Side-chain swaps in a minibinder against a staphylococcal GA module

A lone glutamate is the only acidic residue in the binding site on the target, a GA module-containing protein from Staphylococcus aureus. It sits on a mostly helical surface, among small hydrophobic residues, leucines and glutamines. All structures and binding outcomes described here are computed, not measured.

Target sequence: QVTSTKNALDGTHNLTQAKQTATNAIDGDTNLNKAQKDALKAQVTSAQRVANVTSIQQAANELNTAMGQLQ

Starting binder, 93 residues: SKREEAVKRLLRFIDLVLDEALEAIDDDGDVALKQLSGLAAILKGTKKLLTDPELRKRVRKRLREALKKAGDNPDLVEALEEIAKIIDEAAND

That glutamate is target E62, and it forms salt bridges with R9 and R12 on the binder's first helix. Further along this helix, F13 lies against target A59 and L63, and D27 pairs with target R49. From the second helix, binder I42 contacts target Q36, A39, L40 and L63. Each variant carries one binder swap and is compared with the parent, meaning the best design so far.

1. Versus the parent, the variant with V to A at position 17 is probably an equally good binder. Binder V17, in the first helix, only grazes target Q43 and A59, and alanine makes no steady contact, so the smaller residue seems to give up little. The parent keeps valine.

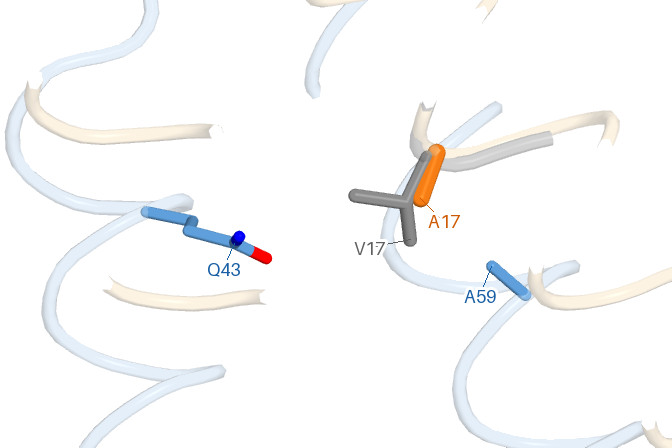
V to A at binder position 17 near target Q43 and A59, with the old side chain gray, the new one orange and target residues blue. The close-ups each come from a single predicted structure, whose polar contacts are dashed; the discussion ignores those that don't recur across predictions.

2. Swapping A to S at position 6 is predicted to reduce binding. The alanine, in the first helix, rests against target A66 and Q69, and its backbone hydrogen-bonds to Q69. Serine bonds to Q69 and to the A66 backbone, but binder E20 loses target S55 and binder L16 loses target Q58. A hydroxyl in this close fit may shift the helix, and the swap is dropped.

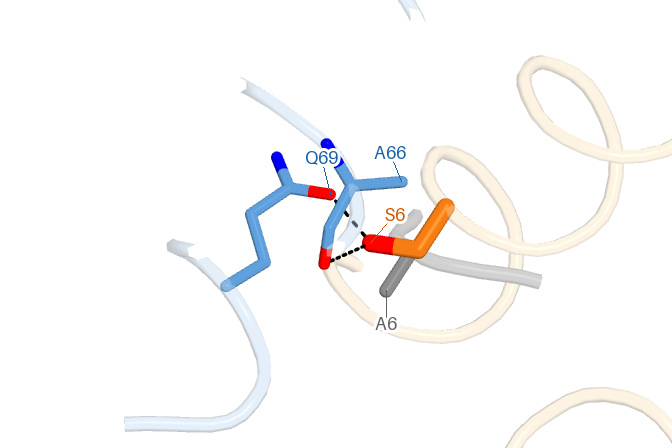
A to S at binder position 6, with target A66 and Q69.

3. With L to R at position 16, the modelled binder engages the target better than the parent does. Leucine lies against target Q58 and A59 from the first helix. Arginine keeps the A59 contact and hydrogen-bonds to target S55, while binder F13 gains target L40 and binder Q35 bonds to target Q43. A long side chain with a polar tip plausibly suits this partly polar patch. The variant becomes the parent.

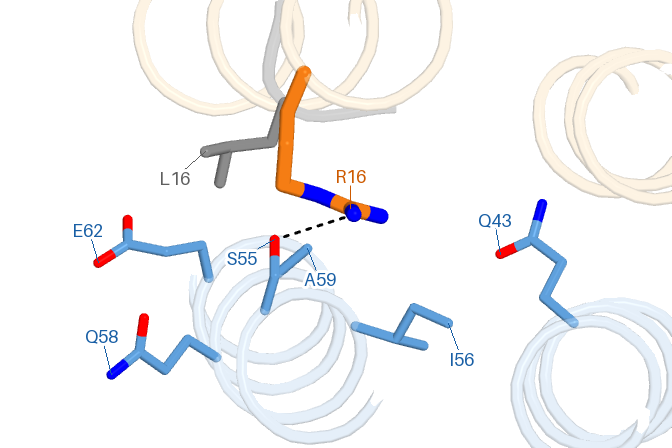
L to R at binder position 16, with target Q43, S55, I56, Q58, A59 and E62.

4. Predicted binding after R to K at position 9 is weaker. Lysine keeps arginine's contacts with target T65 and A66, but hydrogen-bonds to target Q69 and loses the salt bridge to E62. Binder R16 pairs with E62 instead, apparently without making up the loss. Positive charge alone seems insufficient, and arginine stays.

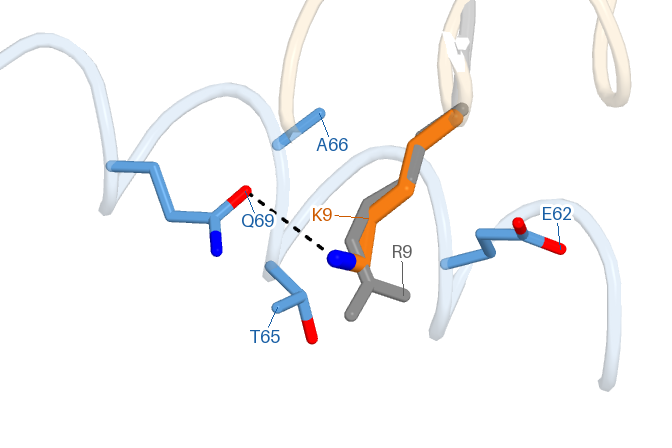
R to K at binder position 9, with target E62, T65, A66 and Q69.

5. The variant with Y in place of R at position 9 is also expected to be a weaker binder than the parent. The ring covers target E62, T65 and A66 but cannot form a salt bridge, and binder R12 loses its own bridge to E62 as R16 gains one. Both replacements suggest that arginine's reach and forked, charged tip matter here, and it is retained.

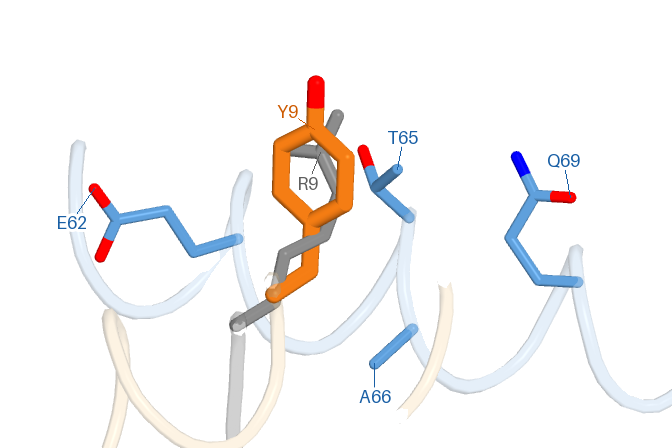
R to Y at binder position 9, with target E62, T65, A66 and Q69.

6. Changing L to D at position 39 sharply reduces computed binding. This second-helix leucine has only slight contact with target Q43. Aspartate hydrogen-bonds to Q43, but binder F13 loses target L40 and binder D28 loses its bond to target Q48. The likely cost is a charge placed beside the hydrophobic center of the interface, perhaps with poorer packing within the binder. The swap is discarded.

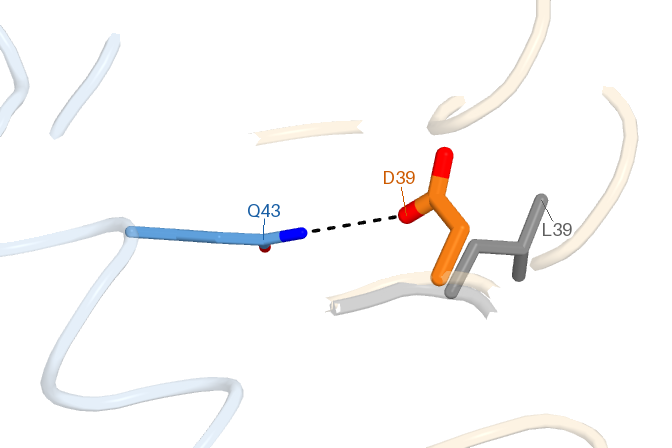
L to D at binder position 39, with target Q43.

7. With E to A at position 5, the target is predicted to be held less well than by the parent. Binder E5, near the start of the first helix, hydrogen-bonds to target Q69, which alanine only brushes. No other contact changes, so the missing bond is the simplest explanation. Glutamate remains.

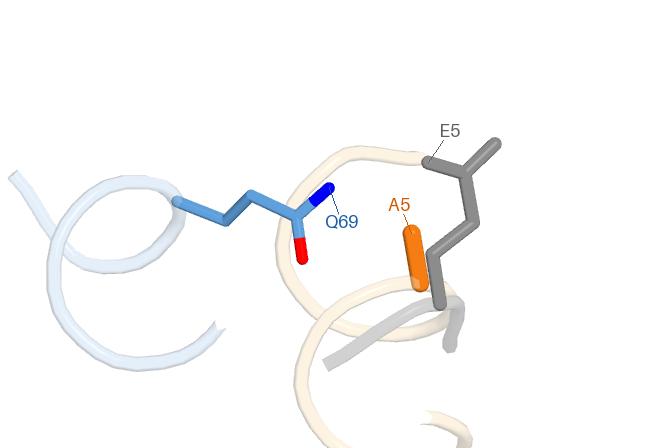
E to A at binder position 5, with target Q69.

8. Modelled binding after E to K at position 5 is likewise weaker. Lysine is long and polar, yet it does not reproduce the bond to target Q69, and binder D28 also loses its bond to target Q48. The Q69 amide may need an acceptor here, which glutamate supplies and lysine cannot. The parent stands.

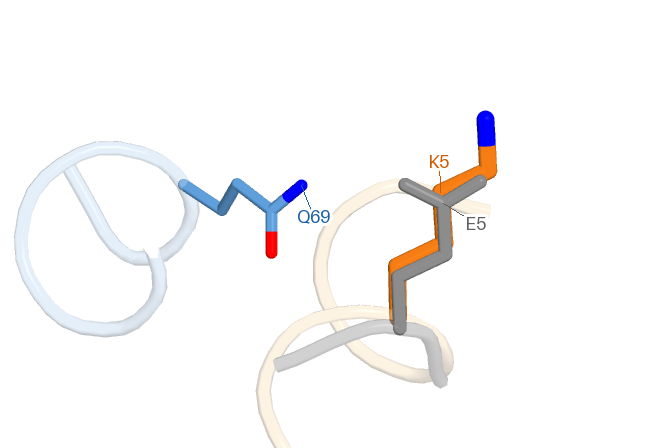
E to K at binder position 5, with target Q69.

9. Against the parent, the variant with E to F at position 5 is probably a far weaker binder. The ring hardly meets target Q69 and cannot replace the hydrogen bond. Binder A6 also loses packing against Q69, and binder D28 and K34 lose target Q48 and A42, respectively. Bulk may add a wider disturbance to the loss shared by all three replacements, and none is kept.

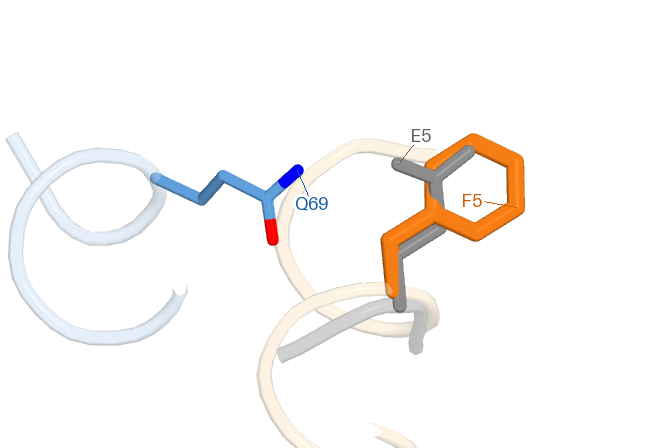
E to F at binder position 5, with target Q69.

10. The predicted effect of G to R at position 38 is to reduce binding. Glycine, in the second helix, sits just within reach of target A39 and Q43. Arginine lies across target A39, A42 and Q43 and bonds to Q43 and S46, but binder K34 loses A42 and S46. The new side chain appears to displace its neighbor from that surface, and glycine is kept.

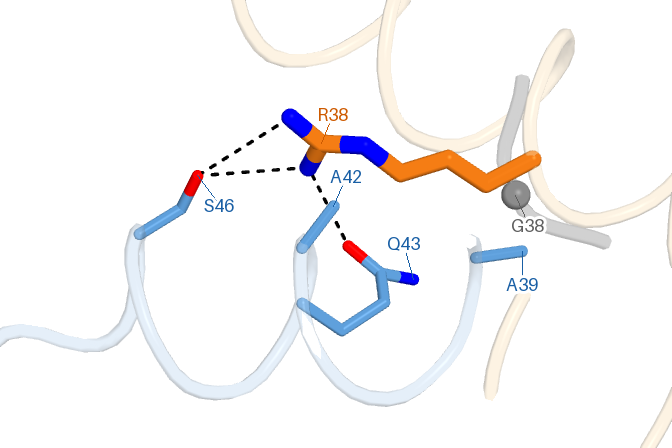
G to R at binder position 38, with target A39, A42, Q43 and S46.

11. With V to I at position 17, the target is expected to be engaged better than by the parent. Valine skims target Q43, isoleucine skims both Q43 and A59, and binder E20 gains a hydrogen bond to target N52. The extra carbon may fill space that both valine and alanine leave open, though such light contacts explain the gain only in part. This variant is the new parent.

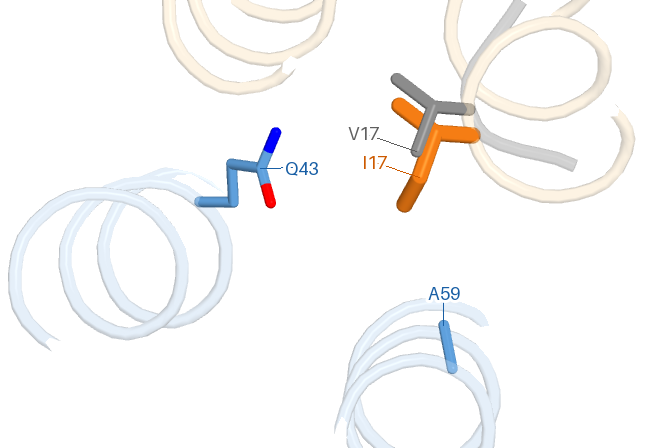
V to I at binder position 17, with target Q43 and A59.

12. Computed binding after K to T at position 2 is about the same. Lysine, at the tip of the first helix, makes only glancing contact with target Q69. Threonine sits more closely against Q69, with no evident benefit at this edge of the interface. The swap is not carried forward.

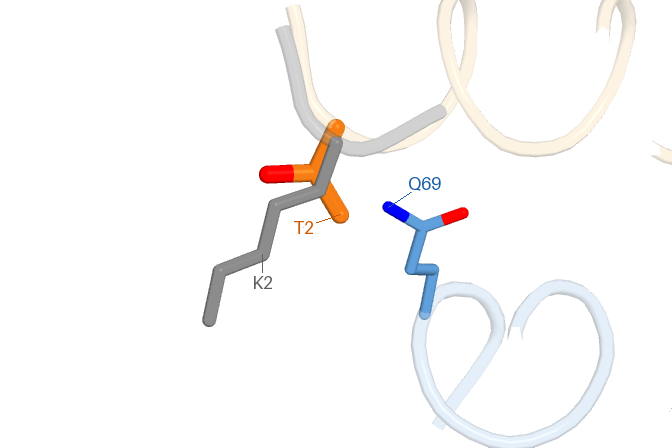
K to T at binder position 2, with target Q69.

13. The variant with K to H at position 2 probably binds about as well as the parent. Histidine is as loosely associated with target Q69 as lysine is, and other contacts are unchanged. The lysine's charge seems to contribute little, and the parent is unchanged.

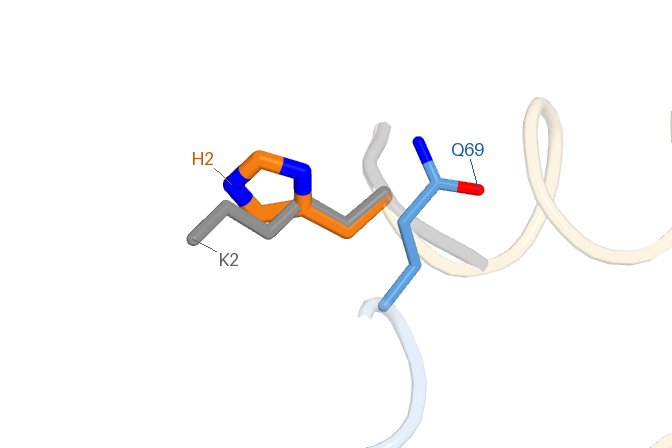
K to H at binder position 2, with target Q69.

14. Swapping A to R at position 6 lowers predicted binding. Arginine reaches target Q69 and L70 but gives up the A66 contact and the backbone bond to Q69. Binder F13 also loses target L40, and binder I42 loses its backbone bond to target Q36. As with serine, a larger and more polar residue seems to alter how the helix seats, so alanine stays.

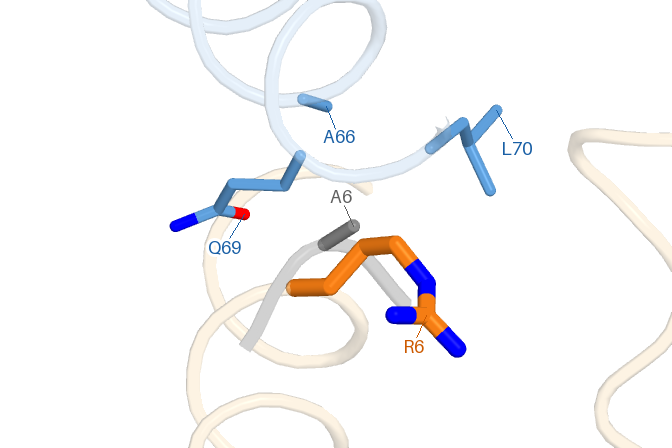
A to R at binder position 6, with target A66, Q69 and L70.

15. With L to Y at position 10, modelled engagement of the target is worse than the parent's. This first-helix leucine lightly touches target L63 and A66. Tyrosine presses against target L63 and M67, but binder A6 loses A66 and its backbone bond to Q69, and binder F13 loses target L40. The ring may prop the helices apart, and it is not adopted.

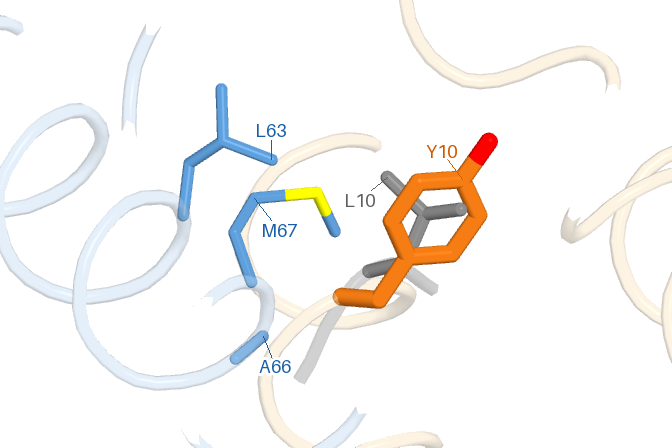
L to Y at binder position 10, with target L63, A66 and M67.

16. Predicted binding after Q to F at position 35 is stronger. Glutamine, in the second helix, contacts target Q43 and hydrogen-bonds to it through both side chain and backbone. Phenylalanine gives up the side-chain bond, keeps the backbone bond and packing, and extends to target A47 and I56. Covering this nonpolar patch plausibly outweighs the lost bond and the lost contact between binder I42 and target L63. The variant becomes the parent.

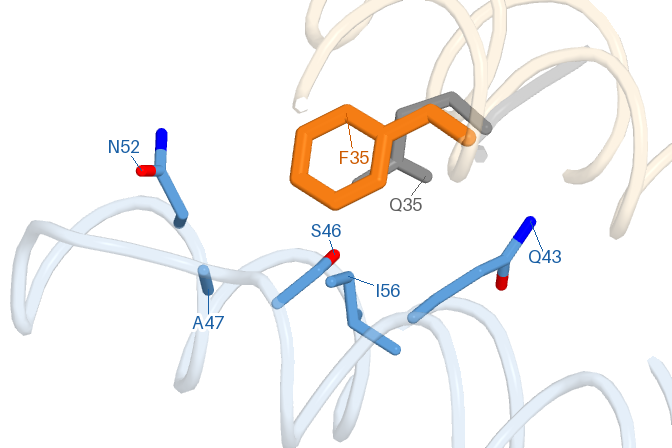
Q to F at binder position 35, with target Q43, S46, A47, N52 and I56.

17. Versus the parent, the variant with F to Y at position 13 is predicted to be a much weaker binder. Phenylalanine sits among target L40, A59 and L63. Tyrosine hydrogen-bonds to target Q43 but loses L63, and binder I42 loses its backbone bond to target Q36. The hydroxyl probably forces the ring out of its best position in this hydrophobic pocket. Phenylalanine is retained.

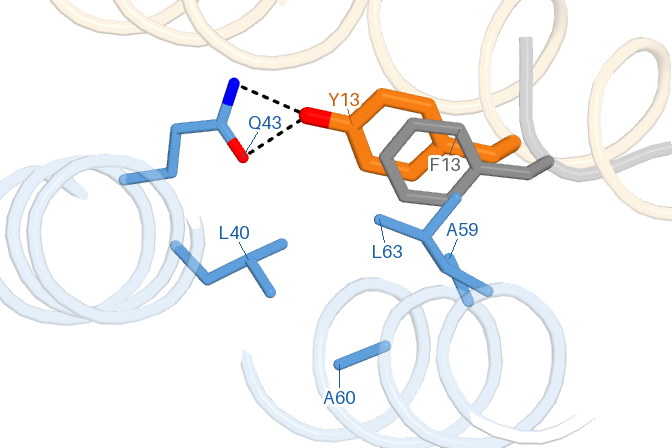
F to Y at binder position 13, with target L40, Q43, A59, A60 and L63.

18. Changing K to P at position 2 does essentially nothing to computed binding. Proline, like lysine, is only marginally in contact with target Q69. It is generally tolerated in the first turn of a helix, where its missing backbone NH costs little. The parent keeps lysine.

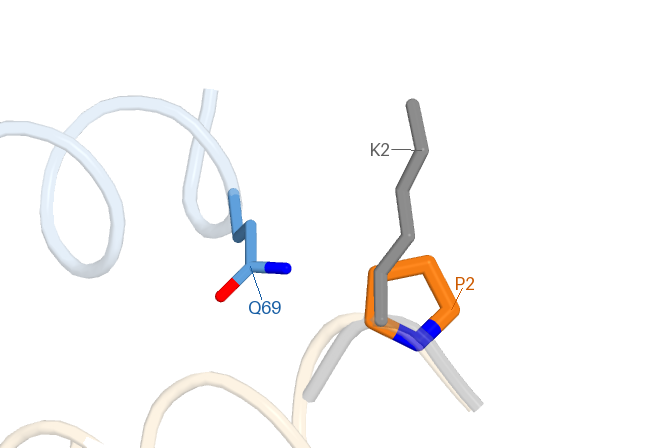
K to P at binder position 2, with target Q69.

19. With A to V at position 41, the target is expected to be bound about as well as by the parent. This second-helix alanine just reaches target A39. Valine contacts target A35 and A39, and binder K34 regains target A42, but these apparently peripheral additions bring no clear gain. The swap is not kept.

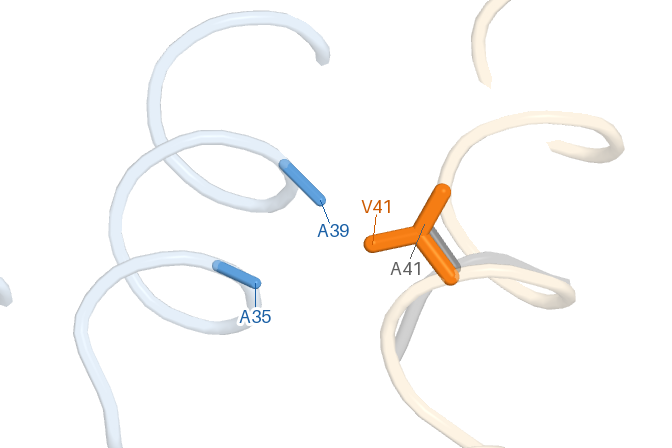
A to V at binder position 41, with target A35 and A39.

The best design overall is variant 16, which combines L to R at position 16, V to I at position 17 and Q to F at position 35. It is predicted to bind far better than the starting design, with a confidently modelled interface.

Final binder: SKREEAVKRLLRFIDRILDEALEAIDDDGDVALKFLSGLAAILKGTKKLLTDPELRKRVRKRLREALKKAGDNPDLVEALEEIAKIIDEAAND

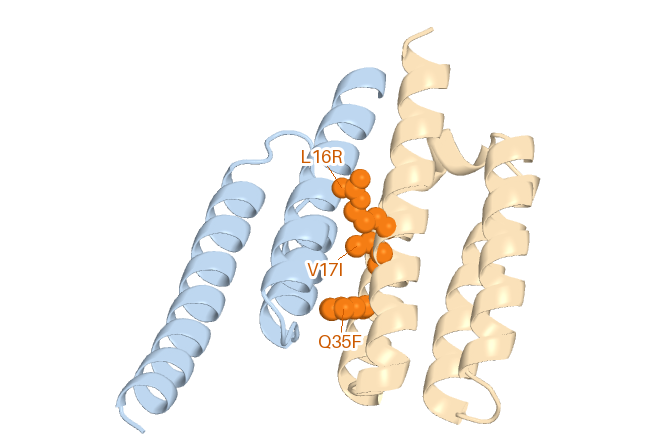
The final complex, with the target pale blue, the binder pale orange and side chains that differ from the start shown as orange spheres.

For this target, the predictions favor a hydrophobic center made of binder F13 against target L40, A59 and L63, binder I17 against A59, and binder F35 against Q43, A47 and I56. Leucine is preferred over tyrosine at binder position 10 and over aspartate at position 39. Binder I42 and L49, which were not varied, extend the nonpolar contact to target L40 and L70, respectively.

Around this center, the models favor specific polar partners: arginine at position 9, joining R12 at target E62, glutamate at position 5 for target Q69, and arginine at position 16 beside target S55 and Q58. Binder E20, D27 and D28, also unvaried, meet target N52 and S55, R49, and Q48, respectively. Small residues suit the close approaches at binder positions 6 and 38, while position 2 is tolerant and position 41 accepts alanine or valine.

The largest predicted losses come from a hydroxyl on the ring at position 13, an acid at position 39 and an aromatic ring at position 5. The predictions also disfavor swaps that gain a local contact while unseating established ones nearby.